Biochemist: The target is a predicted ester cyclase from Bacteroidota, with this sequence: MTHKTVIASSAKEIVLSCVKAINEQDFKIARTFVDDDMQFIGVMGSRDGAQAYFDDMEKMKLKYDVKKAIAEGDDVCLLYDLQISGKTIFGCGWYHVEDEKITSLKVIFDPRPLL

The starting minibinder is: SFQEELARRIYKKLFEDVKELAKEGMSAEELLDKVESFRAFLDFFNLINDELYEKIIDYIKSLMQ

Structural biologist: All structures and effects of mutations here come from computational predictions, not measurements.

Biochemist: With that binder as the template, what comes of I to A at position 10 and K to E at position 34?

Structural biologist: The pair is predicted to diminish binding. I10, in the binder's first helix, rests against target L114, which alanine hardly reaches. E34, in the second helix, keeps the backbone hydrogen bond to target S85 and adds another bond to it. Lost nonpolar packing is a plausible cost, though the mutations aren't tested separately.

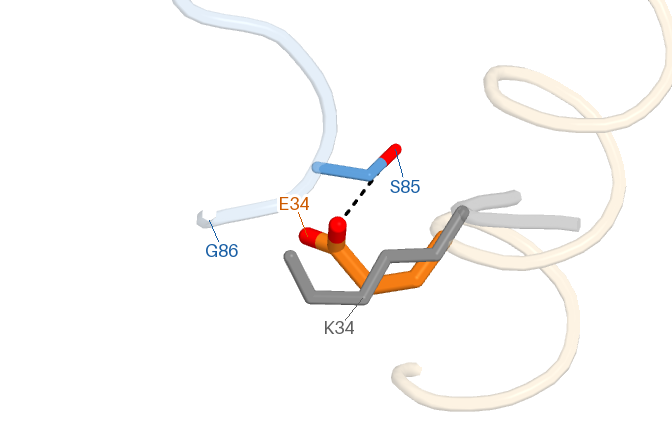
K to E at binder position 34 is shown near target S85 and G86, with the old side chain gray, the new one orange and target residues blue. In every panel, a dashed line is a polar contact in that particular model; a bond that most other predictions lack is treated as absent in the text.

Biochemist: What about F to M at position 2 with F to W at position 44?

Structural biologist: This design is also predicted to diminish binding. In the first helix, methionine loses F2's contact with target M44. In the second, tryptophan stays against target F40, Y53, D56 and M60, but trades R47 for M57. Either the lost contact or the bulkier ring could be responsible.

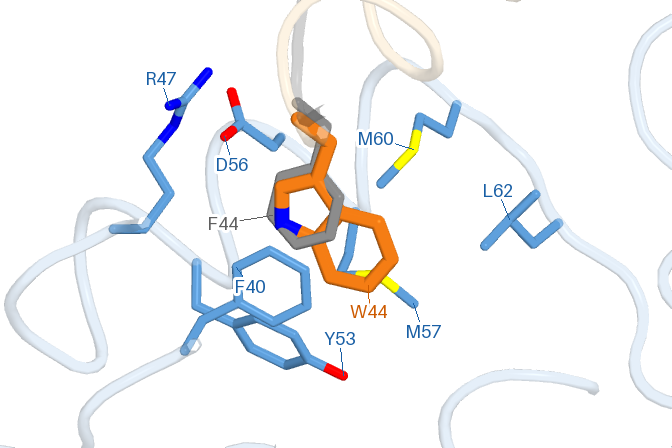
F to W at binder position 44 is shown among target F40, R47, Y53, D56, M57 and M60.

Biochemist: And I to M at position 10 with F to L at position 41?

Structural biologist: Binding is predicted to diminish. Binder M10 reaches target L115 as well as L114. However, F41 in the second helix lies among target M60, L62, I84, I89 and F109, and leucine retains only M60 and I84. Binder F38 also loses its packing against target I84 and S85. Leucine may be too small for this hydrophobic pocket.

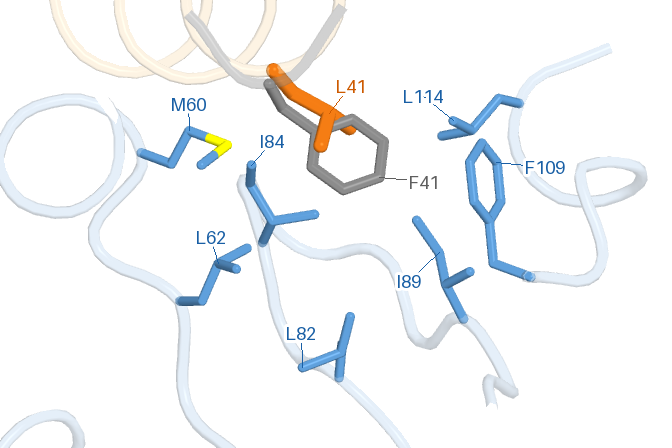
F to L at binder position 41 is shown with target M60, L62, I84, I89 and F109.

Biochemist: How do S to I at position 37 and L to V at position 47 fare?

Structural biologist: Predicted binding is about the same, so the template stays. Isoleucine gives up serine's hydrogen bond to the target K59 backbone and lies against target M60 and K61. Valine, in a binder loop, still meets target M44. Binder F2, L6 and D33 lose contacts, so the new packing may offset some losses.

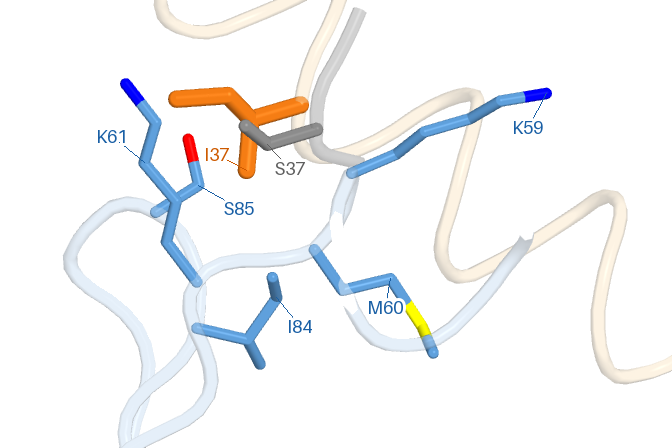
S to I at binder position 37 appears beside target K59, M60 and K61.

Biochemist: What happens with K to Y at position 13 and F to E at position 44?

Structural biologist: They are predicted to diminish binding sharply, and no reliable bound arrangement emerges. In the template, binder K13 touches target L115, while binder F44 sits against target F40, Y53 and M60, beside D56. Glutamate would put a negative charge among nonpolar groups and near an aspartate. That seems costly, although the tyrosine may contribute.

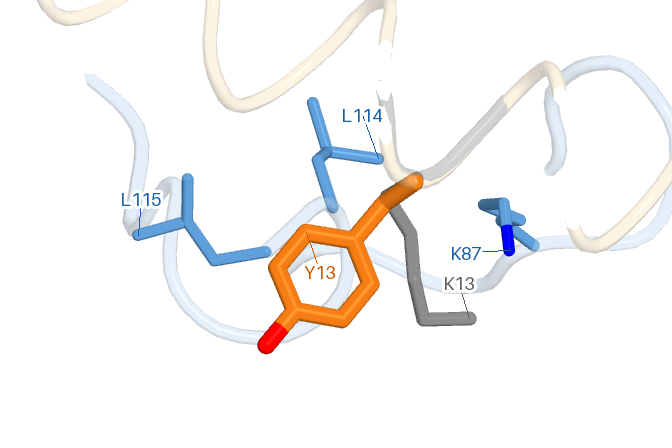
K to Y at binder position 13, laid onto the earlier design's pose, is shown with target K87, L114 and L115.

Biochemist: What about F to S at position 41 and F to Y at position 45?

Structural biologist: These too are predicted to diminish binding greatly, leaving the binder's placement uncertain. Serine removes the ring that fills the pocket around target I84. Tyrosine adds a hydroxyl where binder F45 meets target F40, G42, V107 and F109. An emptied pocket is a reasonable explanation, but there are no dependable new contacts to check it against.

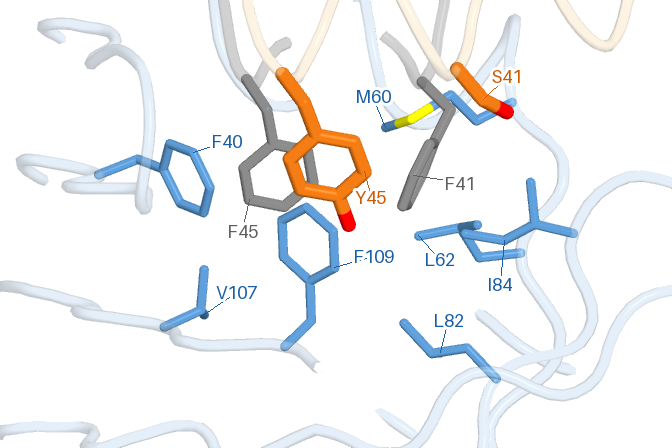
F to Y at binder position 45 and F to S at position 41 are shown with target F40, M60, I84, V107 and F109.

Biochemist: And D to R at position 33 with K to T at position 34?

Structural biologist: That combination is predicted to diminish binding. Binder D33, in the second helix, forms a salt bridge with target K61, whereas arginine shares the lysine's charge and finds no stable partner. Threonine keeps the backbone hydrogen bond to target S85 and also leans against it, so the charge reversal looks the likelier cause.

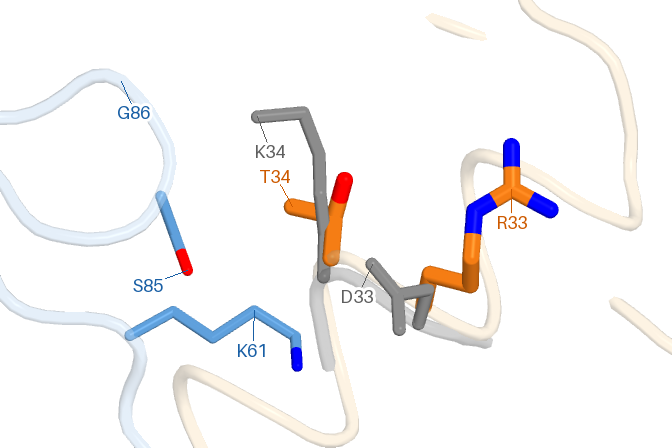
K to T at binder position 34 and D to R at position 33 appear near target K61, S85 and G86.

Biochemist: How about K to I at position 34 and F to L at position 45?

Structural biologist: The prediction is diminished binding. Isoleucine preserves the backbone bond to target S85. Leucine keeps target F109 but loses F40, G42 and V107, and binder F41 loses target F109. The smaller side chain seems to surrender packing without offering another interaction in return.

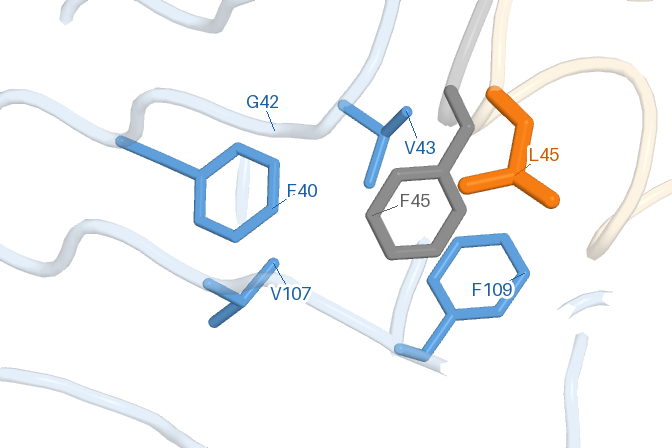
F to L at binder position 45 is shown with target F40, G42, V107 and F109.

Biochemist: What do S to P at position 37 and F to Q at position 45 do?

Structural biologist: They are predicted to boost binding, and this design becomes the template. Glutamine, at the end of the second helix, still touches target F109 and now hydrogen bonds to the backbone of target V43 and M44. Its amide may satisfy polar groups that phenylalanine and leucine cannot. Proline stays against target M60 without serine's bond to K59. The pair comes out ahead even though binder D33 loses its salt bridge and binder F41 loses target L62.

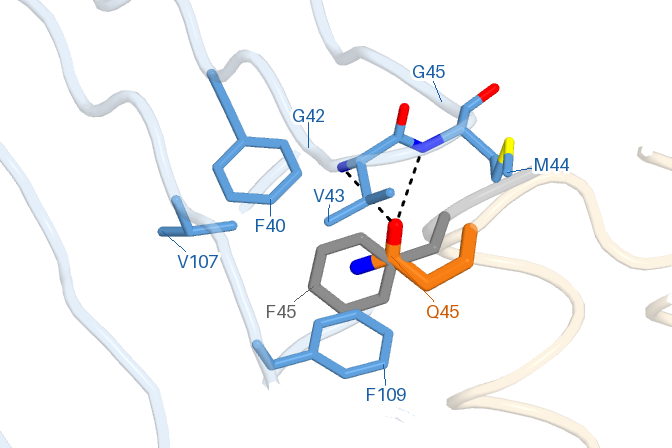
F to Q at binder position 45 is shown with target F40, G42, V43, M44 and F109.

Biochemist: On that template, what about L to K at position 6 and F to H at position 38?

Structural biologist: Binding is predicted to diminish sharply. Binder L6, in the first helix, touches target L115, while lysine makes no lasting contact. Histidine keeps binder F38's contacts with target S85 and K87 but loses L114. Both mutations replace hydrophobic groups facing the target's leucines with more polar ones, which may explain the drop.

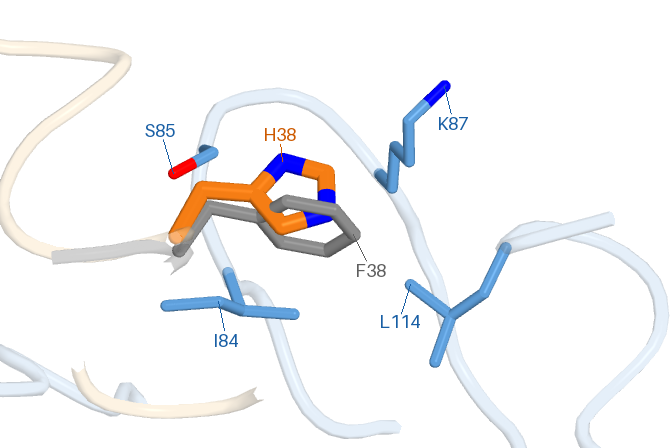
F to H at binder position 38 appears with target I84, S85, K87 and L114.

Biochemist: And K to E at position 12 with P to S at position 37?

Structural biologist: This pair is predicted to diminish binding. Binder position 12 has no consistent target contact with either side chain. Proline rests on target M60, which serine only grazes, although the salt bridge from binder D33 to target K61 returns. Proline may seat this stretch better than serine, but an indirect effect of the charge change remains possible.

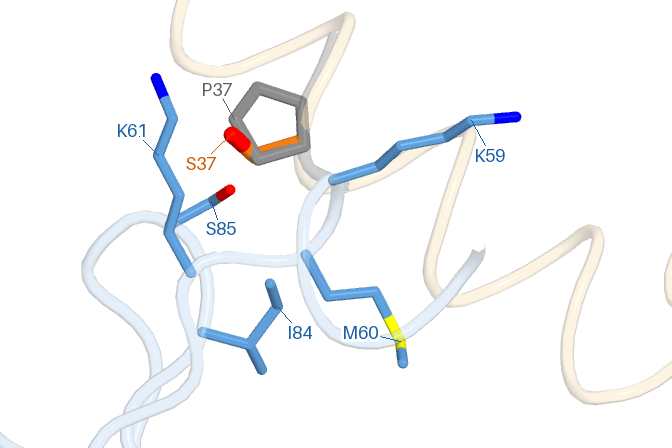
P to S at binder position 37 is shown near target K59, M60, K61, I84 and S85.

Biochemist: What follows from Q to R at position 3 and Q to F at position 45?

Structural biologist: Together they are predicted to diminish binding. Binder R3 touches target M44 as Q3 does. Phenylalanine lies against target F40, G42, V43 and F109 but cannot make glutamine's hydrogen bonds, and binder L47 loses target M44. This supports a preference for the amide at position 45, without isolating it.

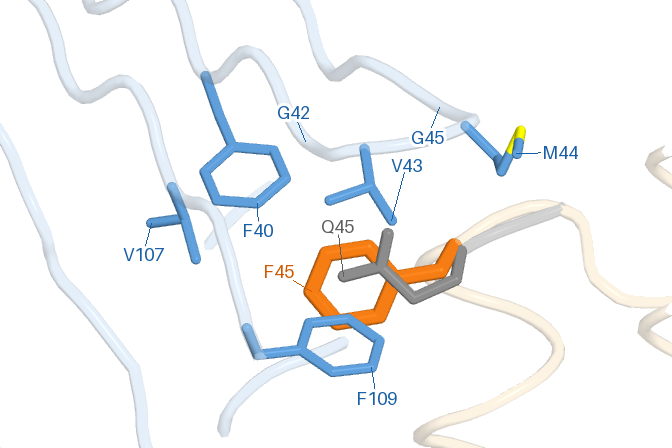
Q to F at binder position 45 is shown with target F40, G42, V43, M44 and F109.

Biochemist: How about D to N at position 43 and N to L at position 46?

Structural biologist: The design is predicted to diminish binding greatly. Binder position 43 only brushes target R47 either way, while leucine in the loop gains packing against target M44 and G45. Meanwhile, hydrogen bonds disappear between binder Q45 and target M44, and between binder F38 and target S85. The end of the helix may shift, but the contacts don't fully explain so large a loss.

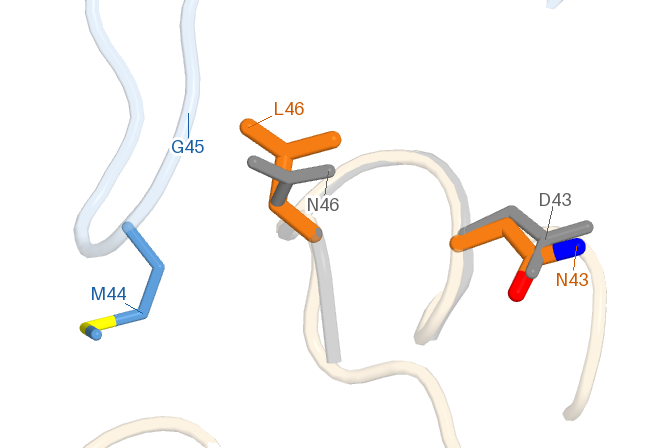
N to L at binder position 46 and D to N at position 43 appear with target M44 and G45.

Biochemist: What about K to F at position 13 with P to D at position 37?

Structural biologist: These are predicted to diminish binding steeply, with no trustworthy placement of the binder. In the template, binder K13 lies against target L114 and L115, despite the like charge of K87 nearby, and binder P37 meets target M60. Aspartate may be poorly suited to that methionine, or phenylalanine may fit badly at position 13; the cause is unresolved.

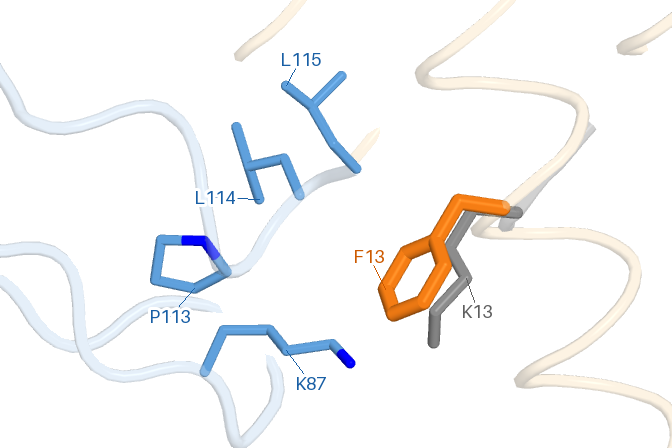
K to F at binder position 13 is shown with target K87, P113, L114 and L115.

Biochemist: And P to G at position 37 with F to M at position 44?

Structural biologist: Predicted binding is essentially unchanged, and the template is kept. Glycine scarcely reaches target M60, but methionine preserves phenylalanine's contacts with target F40, R47, Y53, D56 and M60. Binder D43 gains a backbone hydrogen bond to target R47, while binder F38 loses its bond to target S85. A flexible hydrophobic side chain apparently can replace the ring, at least in this pairing.

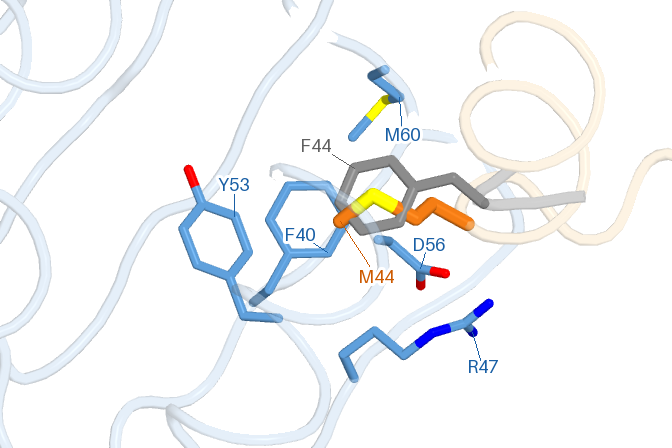
F to M at binder position 44 is shown among target F40, R47, Y53, D56 and M60.

Biochemist: What comes of I to Y at position 10 and F to M at position 38?

Structural biologist: This design is predicted to boost binding and becomes the template. Tyrosine spans target L114 and L115, where isoleucine meets only L114. Methionine keeps target S85 and L114 and exchanges K87 for I84. Nearby, binder F41 trades target I89 for L114. Better hydrophobic packing around L114 may be the reason, though neither mutation can take the credit alone.

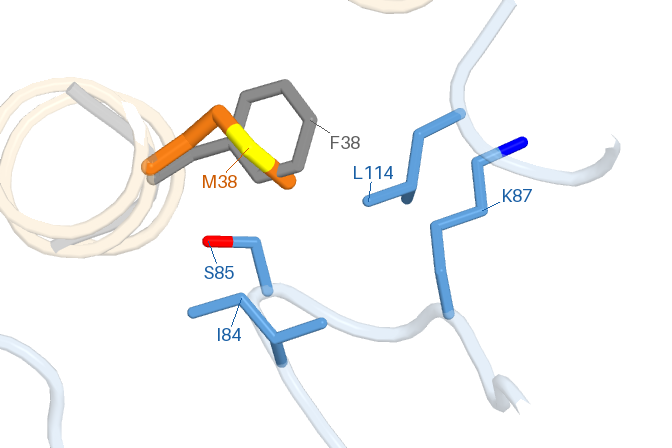
F to M at binder position 38 appears with target I84, S85, K87 and L114.

Biochemist: How do K to S at position 13 and F to D at position 44 fare?

Structural biologist: They are predicted to diminish binding severely, and the complex cannot be modelled reliably. Serine probably falls short of target L114 and L115, which lysine reaches. Aspartate, like glutamate earlier, would bring a negative charge near target F40, Y53 and D56. Both acidic designs also mutate binder K13, however, so the two positions' effects remain entangled.

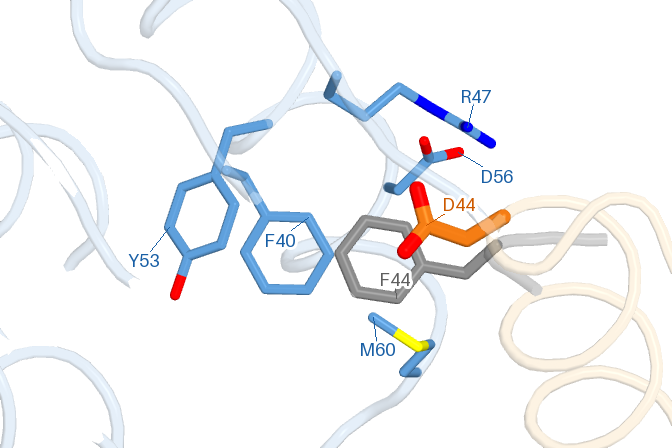
F to D at binder position 44, laid onto the earlier design's pose, is shown with target F40, R47, Y53, D56 and M60.

Biochemist: Which design is best overall?

Structural biologist: The current template, predicted to bind far better than the start. It carries I to Y at position 10, S to P at position 37, F to M at position 38 and F to Q at position 45: SFQEELARRYYKKLFEDVKELAKEGMSAEELLDKVEPMRAFLDFQNLINDELYEKIIDYIKSLMQ

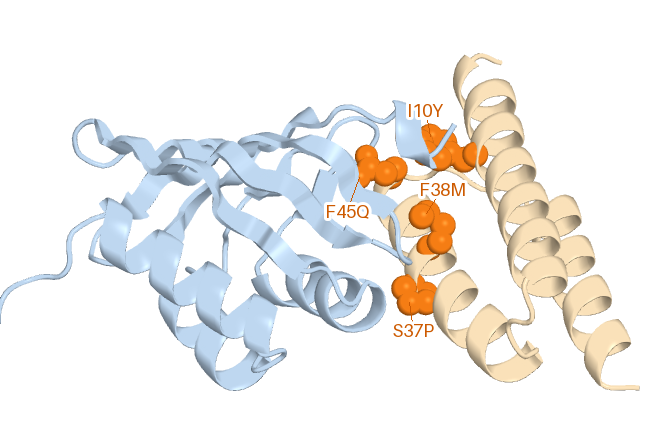
The whole final complex is shown with the target pale blue, the binder pale orange and side chains that differ from the start as orange spheres.

Biochemist: So what does this target want from a binder?

Structural biologist: The predictions favor a hydrophobic face on the second helix: phenylalanine at 41 against target M60, I84 and F109, phenylalanine or methionine at 44 against target F40 and Y53, and methionine at 38 between target I84 and L114. At its edge, they favor glutamine at 45, bonding to the target backbone at M44. Proline suits 37, though glycine is tolerated alongside methionine at 44. On the first helix, tyrosine at 10 and lysine at 13 cover target L114 and L115, binder F2, Q3 and L6 meet target M44, and binder D17 pairs with target K87.

Because the mutations come in pairs, the warnings are inferences. The predictions argue against shrinking binder position 41, placing acids at 37 or 44, making 6 and 38 more polar, replacing K13, or changing D43 and N46 together. They favor keeping the nonpolar patches covered, with a polar side chain where the target's backbone offers a partner.